Q: The target is a glutaredoxin family protein from the Bacillus cereus group: MQQEVILYGSDTCHYCVLGKKWLQDNNINYTMKDLTEQKYQEEFNQFQANGIPLFIIKNLDNQTVQRIVGFNRERLEKAFTL

The starting binder is a nanobody: QVQLVESGGGLVQAGGSLRLSCAASRSTLSDYSIGWYRQAPGKQRELVADIETDGITYYADSVKGRFTIARDNAKNTAYLQMNSLKPEDTAVYYCNAALQYSFGKSLWGQGTQVTVSS

In silico complex, binder last:
Amino acid sequence: MQQEVILYGSDTCHYCVLGKKWLQDNNINYTMKDLTEQKYQEEFNQFQANGIPLFIIKNLDNQTVQRIVGFNRERLEKAFTL
Amino acid sequence: QVQLVESGGGLVQAGGSLRLSCAASRSTLSDYSIGWYRQAPGKQRELVADIETDGITYYADSVKGRFTIARDNAKNTAYLQMNSLKPEDTAVYYCNAALQYSFGKSLWGQGTQVTVSS
Repeated sequence: MQQEVILYGSDTCHYCVLGKKWLQDNNINYTMKDLTEQKYQEEFNQFQANGIPLFIIKNLDNQTVQRIVGFNRERLEKAFTL
Repeated sequence: QVQLVESGGGLVQAGGSLRLSCAASRSTLSDYSIGWYRQAPGKQRELVADIETDGITYYADSVKGRFTIARDNAKNTAYLQMNSLKPEDTAVYYCNAALQYSFGKSLWGQGTQVTVSS
């Protein structure tokens, strides 16, 4: 499956740190969009999410997008068919 | 106010062991993910170990098999057992307590120094 994974968060956010570690441990390539940068804060606000980390998982084969708010191992495992 | 207090740091020879404790006043830790971070001089702070509310743990690769995190919710305390210590484990160790959906806000302790001599 071809996919694009974006993580909105910060390195001072504990669950963001866990999320990054989880992605790295599962060999999932991702782009970190650090909310300390104003341009990424503006992008993040458009999602109206109720927390961080925010995972945006784009399936490039069928052009669907899944959004996962917070570090939830079960939802992440299902999203990546793990 | 809620405070996290670390204890158990100190000076130890390589190959030795230390047990760090993290206790909370005025707040129940059972609802929190508890993490231990460390920061050596000139380096970025790094997550060393984490224990979730359901008991699932994570460890940095550099400490797997040597460090064990545990929580005792009845004592409102978390522990980091550090075995087979190496000079590169020398750092200030910080306890962190976090809730999901807090936009990244955490409770932090003030840190405890661990120094491992060769």

Where do they meet?

A: The target site includes helical His14, Tyr15, Leu18, Lys21, Phe44 and Arg73, plus Asn50, Gly51, Val69 and Phe71. All structures and binding effects here are predicted, and none is measured. Nanobody numbering is sequential, and each design mutates the parent sequence, the best nanobody so far.

Q: What does serine 33 to isoleucine do in CDR1?

A: It is expected to reduce affinity sharply. Ser33 hydrogen-bonds to target His14 and rests against Tyr15. Isoleucine is bulkier and cannot make that bond, which may explain why no reliable binding pose emerges.

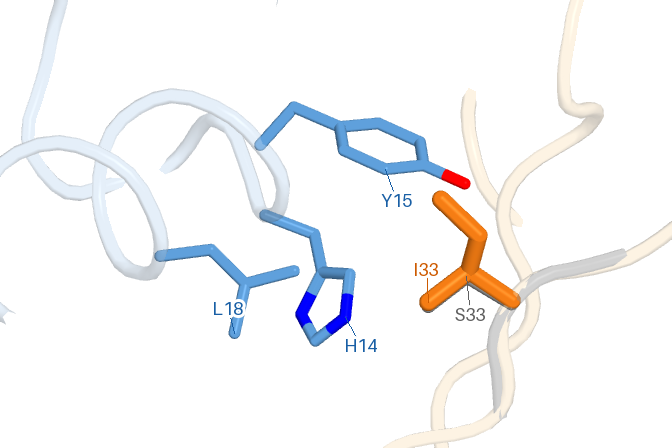
Serine 33 to isoleucine, overlaid on the parent pose near target His14, Tyr15 and Leu18, with the old side chain gray, the new orange and target residues blue. Only one of the repeated predictions is pictured each time, with dashes for its possible hydrogen bonds; the text goes by what most predictions agree on, which may be fewer bonds.

Q: And glycine 104 to arginine in CDR3?

A: This is predicted to destabilize the complex greatly. Gly104 only grazes target Thr12, Cys13 and Ile52, yet the pose becomes uncertain. Arginine may not fit, or the loop may need glycine's flexibility.

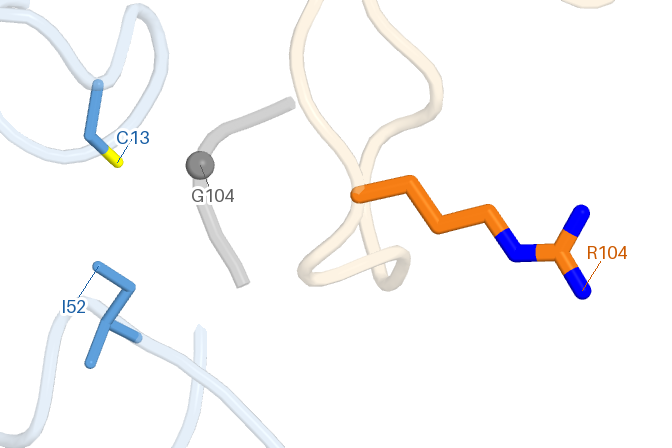
Glycine 104 to arginine, overlaid on the parent pose near target Cys13 and Ile52.

Q: What about tyrosine 58 to phenylalanine, leucine 99 to isoleucine and phenylalanine 103 to glutamate?

A: The trio is expected to reduce affinity, and yields no dependable pose. Tyr58 lies against target Lys21, Leu99 brushes Tyr15, and Phe103 covers Phe44, Asn50 and Gly51. Putting charge on that uncharged patch is a plausible cause, though not an isolated one.

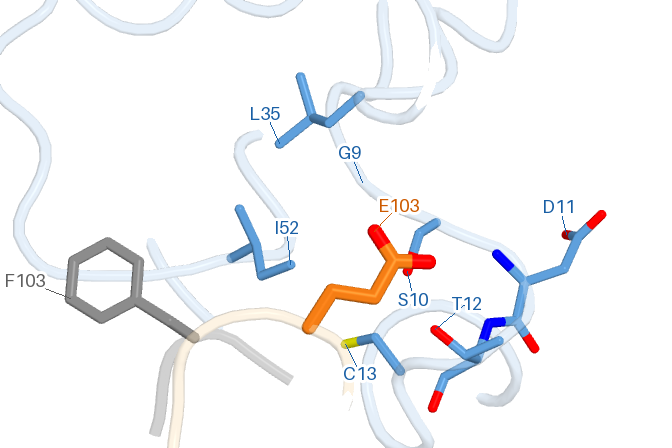
Phenylalanine 103 to glutamate, overlaid on the parent pose near target Asp11, Cys13 and Ile52.

Q: Isoleucine 56 to phenylalanine, in CDR2?

A: That mutation is expected to enhance affinity and enters the parent sequence. Isoleucine hardly reaches target Arg73, whereas phenylalanine packs against it, and the nanobody's Asp54 gains a salt bridge to it. An aromatic face probably suits arginine's flat, charged group.

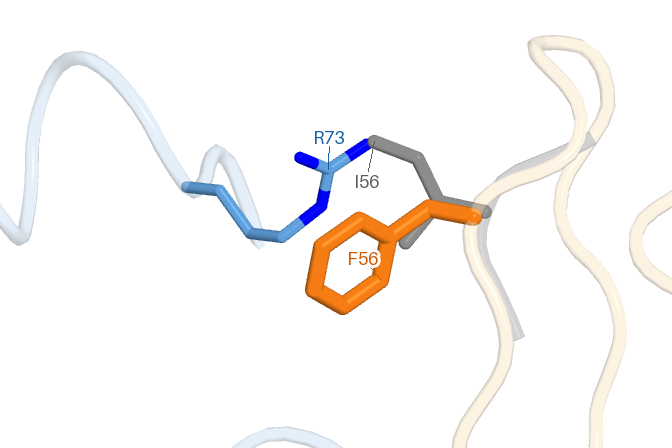
Isoleucine 56 to phenylalanine beside target Arg73.

Q: How about serine 33 to aspartate, alanine 98 to asparagine and tyrosine 101 to leucine?

A: Together they are predicted to stabilize the complex, so all are kept. Position 33 shifts its hydrogen bond from target His14 to Tyr15. Position 98 still contacts both and adds a backbone hydrogen bond to Tyr15, while Leu101 keeps the packing on target Val69. The nanobody's Leu47 also gains contact with target Leu18, and its Asp61 a salt bridge to Lys21. No single mutation can take the credit.

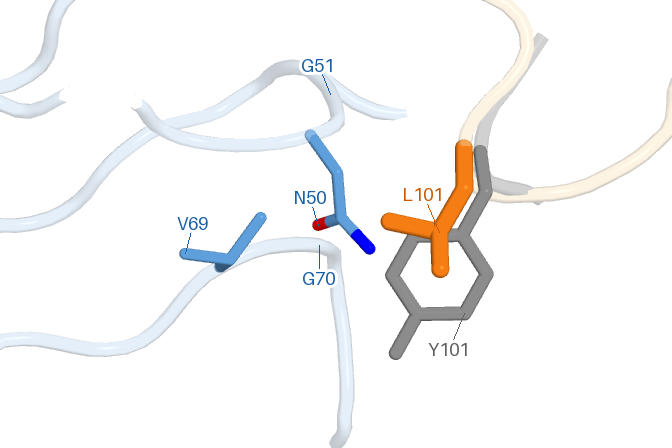
Tyrosine 101 to leucine near target Asn50, Gly51, Val69 and Gly70.

Q: Aspartate 50 to glutamate, phenylalanine 56 to tyrosine and serine 106 to threonine?

A: These are expected to reduce affinity severely, leaving the pose unresolved. Asp50 hydrogen-bonds to target His14 and touches Leu18, so a longer acid might overshoot. The ring on target Arg73 and the light touch of Ser106 on His14 also change, so the cause is unclear.

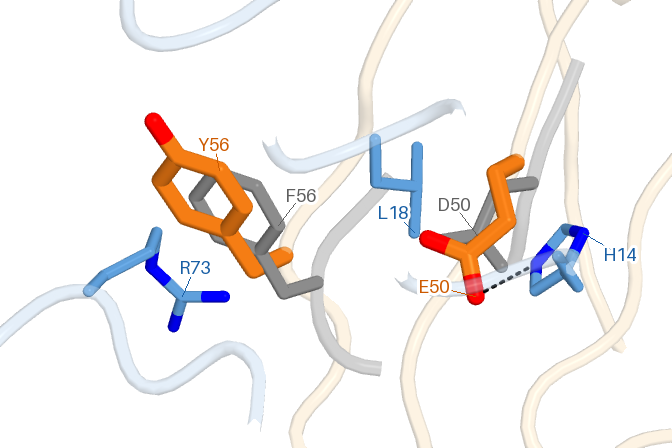
Aspartate 50 to glutamate and phenylalanine 56 to tyrosine near target His14, Leu18 and Arg73.

Q: Asparagine 98 to aspartate alone?

A: It is predicted to destabilize the complex strongly, with no trustworthy pose. Asn98 nestles against target His14 and Tyr15. Aspartate is similar in shape, so the trouble is probably its charge, in a region already served by the nanobody's Asp33 and Asp50.

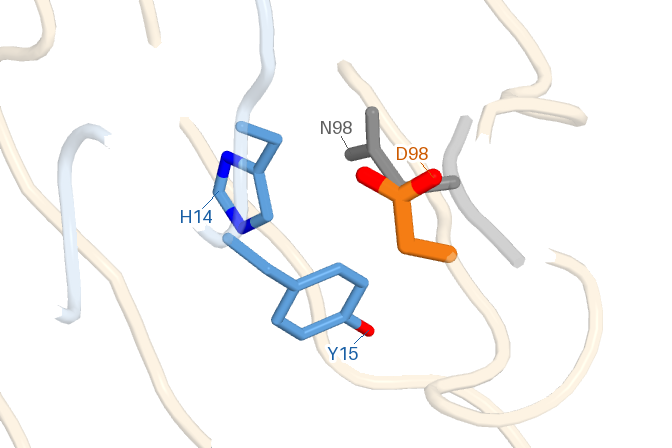
Asparagine 98 to aspartate beside target His14 and Tyr15.

Q: Glutamate 52 to methionine with asparagine 98 to glycine?

A: The pair is expected to reduce affinity greatly, and the pose is uncertain. Methionine cannot replace the salt bridge from Glu52 to target Arg73, and glycine has no side chain to offer His14 and Tyr15. Either loss could matter.

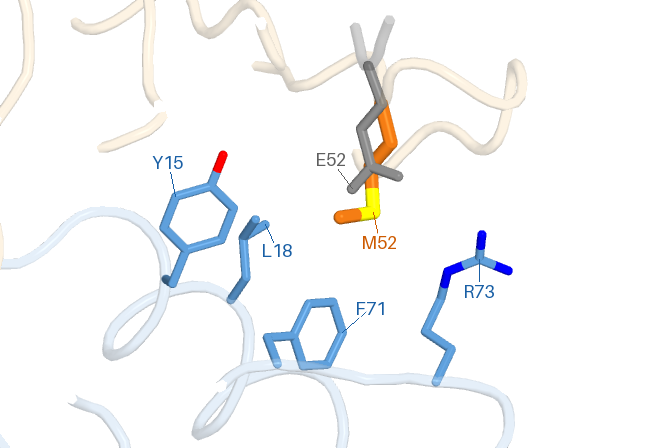
Glutamate 52 to methionine near target Tyr15, Leu18, Phe71 and Arg73.

Q: Asparagine 96 to aspartate, leucine 101 to isoleucine and phenylalanine 103 to tyrosine?

A: This design is predicted to destabilize the complex severely and gives no convincing pose. It adds charge near target His14, alters the branching against Val69 and adds a hydroxyl to the ring on Phe44. Their effects cannot be separated.

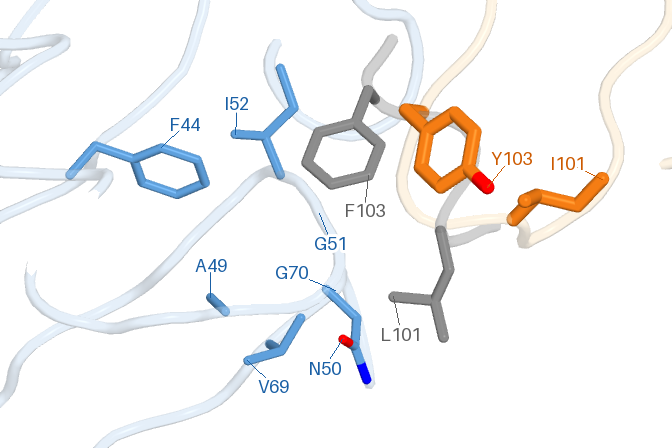
Phenylalanine 103 to tyrosine and leucine 101 to isoleucine near target Phe44, Asn50, Gly51 and Val69.

Q: What follows from phenylalanine 56 to arginine and leucine 101 to lysine?

A: They are expected to reduce affinity. Arg56 still contacts target Arg73 but brings like charges together, and Lys101 leaves the nonpolar Val69. The nanobody's Phe103 also loses target Phe44, and a new backbone hydrogen bond from Gln100 to target Tyr15 apparently cannot compensate.

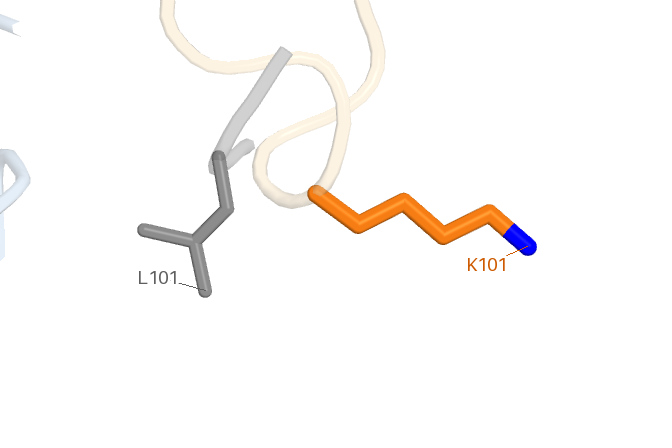
Leucine 101 to lysine, with the parent overlaid on the new pose and no target residue close enough to draw.

Q: Phenylalanine 56 to threonine, glutamine 100 to arginine and serine 102 to phenylalanine?

A: The combination is predicted to destabilize the complex, probably through lost packing. Thr56 scarcely reaches target Arg73. Arg100 retains the hydrogen bond to the backbone of target Phe71 but stops packing against that residue, and Leu101 loses target Val69. Position 102 has no lasting contact either way.

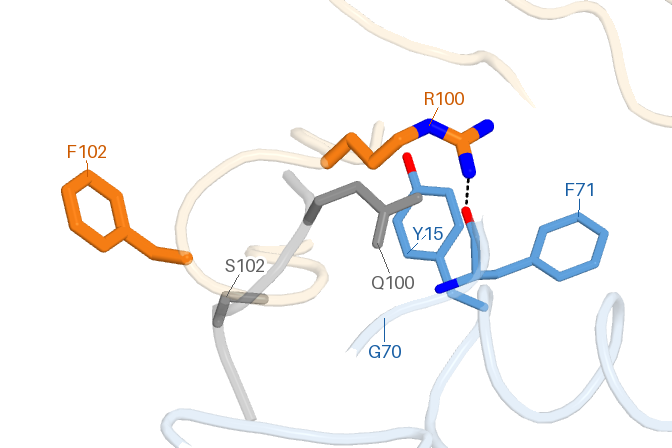
Glutamine 100 to arginine and serine 102 to phenylalanine near target Tyr15, Gly70 and Phe71.

Q: Tyrosine 58 to isoleucine with phenylalanine 103 to tryptophan?

A: This is expected to enhance affinity greatly, and both mutations join the parent sequence. Ile58 keeps target Leu18 and Lys21 and adds Phe71, while the backbone of the nanobody's Tyr59 regains a hydrogen bond to Lys21. Trp103 meets the same target Phe44, Asn50 and Gly51, perhaps covering them more fully with its broader ring.

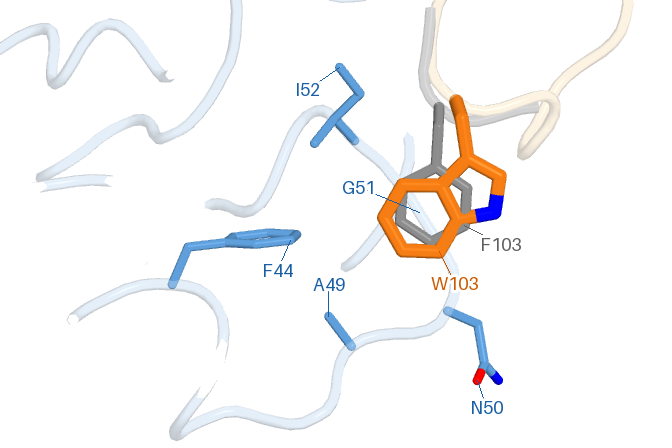
Phenylalanine 103 to tryptophan near target Phe44, Asn50, Gly51 and Ile52.

Q: Aspartate 33 to asparagine, phenylalanine 56 to tyrosine and leucine 99 to arginine?

A: They are predicted to destabilize the complex substantially. Asn33 still hydrogen-bonds to target Tyr15, Tyr56 still lies on Arg73, and position 99 still only skims Tyr15, so the contacts do not explain the drop.

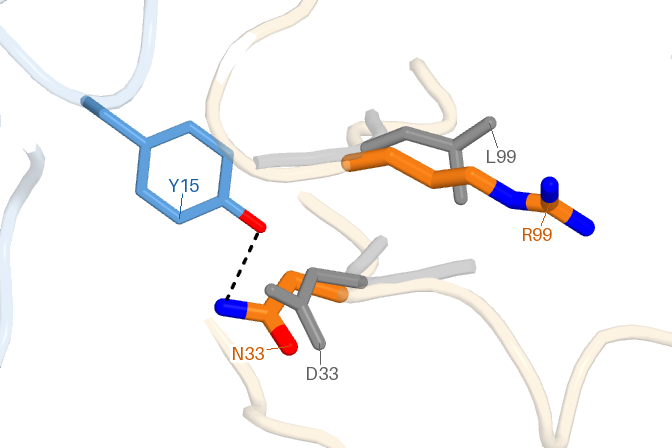
Aspartate 33 to asparagine and leucine 99 to arginine beside target Tyr15.

Q: Glutamine 100 to leucine by itself?

A: It is expected to reduce affinity sharply. Leucine stays against target Tyr15 but loses both the packing on Phe71 and the hydrogen bond to its backbone. Glutamine's reach and polar tip seem to be what bridge the two aromatic residues.

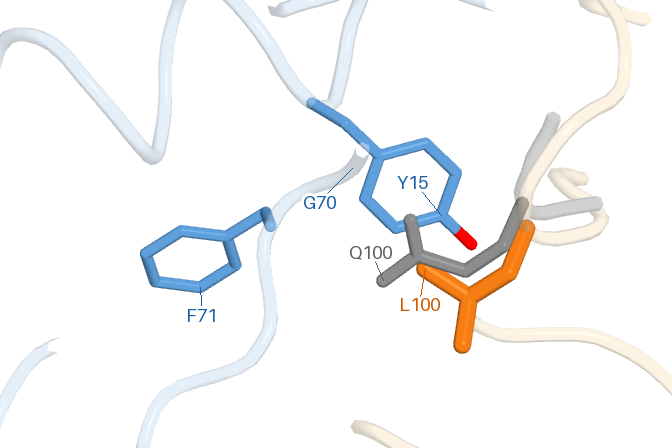
Glutamine 100 to leucine near target Tyr15, Gly70 and Phe71.

Q: Asparagine 98 to glycine with tryptophan 103 to phenylalanine?

A: These are predicted to destabilize the complex greatly. Gly98 keeps its backbone hydrogen bond to target Tyr15 but gives up packing on His14 and Tyr15. Phe103 meets the same target residues with a smaller ring. Both may leave the interface less well filled.

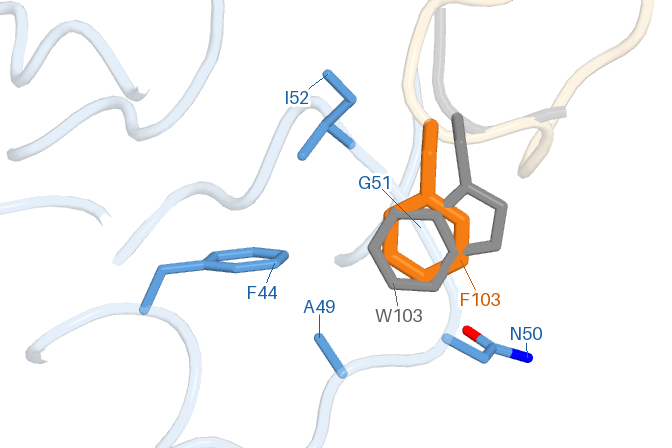
Tryptophan 103 to phenylalanine near target Phe44, Asn50, Gly51 and Ile52.

Q: Leucine 99 to glycine and glutamine 100 to lysine?

A: The two are expected to reduce affinity. Position 99 remains marginal, and Lys100 keeps target Tyr15 but loses Phe71 entirely. Leu101 and Trp103 also slip off target Val69 and Phe44, suggesting that CDR3 shifts.

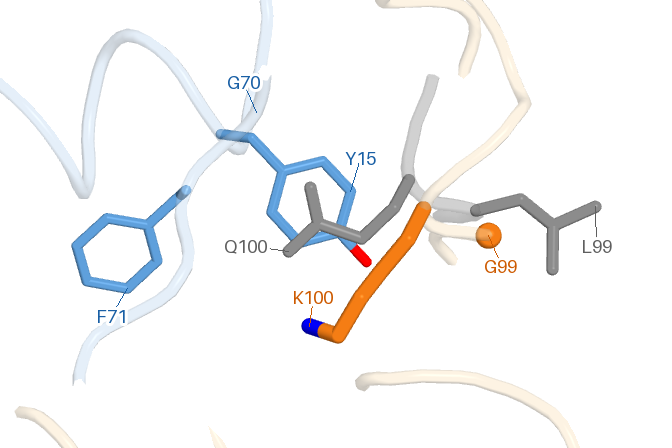
Glutamine 100 to lysine and leucine 99 to glycine near target Tyr15, Gly70 and Phe71.

Q: Phenylalanine 56 to histidine?

A: Affinity is expected to stay about the same, and the parent sequence stands. Histidine still packs against target Arg73, though the salt bridge from Asp54 disappears. Ring contact may matter more than that bridge.

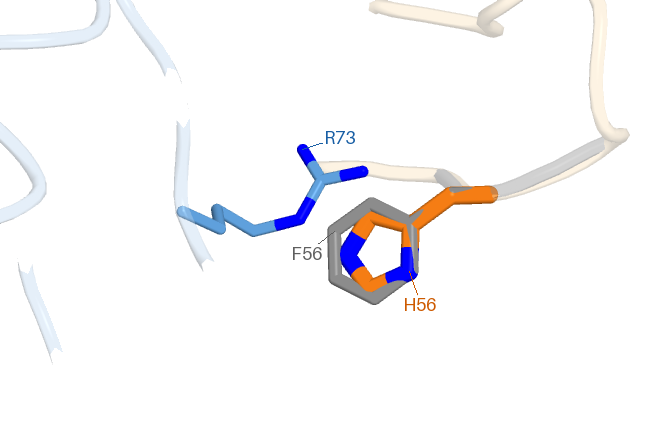
Phenylalanine 56 to histidine beside target Arg73.

Q: Which design is best overall?

A: The one carrying Asp33, Phe56, Ile58, Asn98, Leu101 and Trp103. It is expected to enhance affinity greatly over the start, and its interface is modelled with confidence: QVQLVESGGGLVQAGGSLRLSCAASRSTLSDYDIGWYRQAPGKQRELVADIETDGFTIYADSVKGRFTIARDNAKNTAYLQMNSLKPEDTAVYYCNANLQLSWGKSLWGQGTQVTVSS

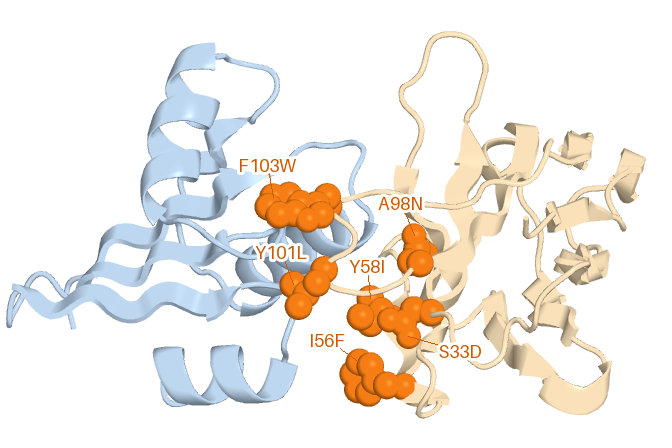
The final complex, with the target pale blue, the nanobody pale orange and side chains that differ from the start as orange spheres.

Q: What does this target want from a binder?

A: The predictions favor compact polar residues around target His14 and Tyr15: Asp33, Asp50 and a neutral Asn98, supported by framework Tyr37. Target Arg73 suits the acids Glu52 and Asp54 and a ring such as phenylalanine or histidine at 56. Gln100 links target Tyr15 to Phe71. Nonpolar packing comes from Ile58 on target Leu18, Lys21 and Phe71, Leu101 on Val69, and Trp103 on the Phe44 patch.

The clearest mutations to avoid are isoleucine at 33, aspartate at 98, leucine at 100 and arginine at 104. Positive charge at 56 or 101 and glycine at 98 also look unfavorable, though that evidence comes only from combined mutations.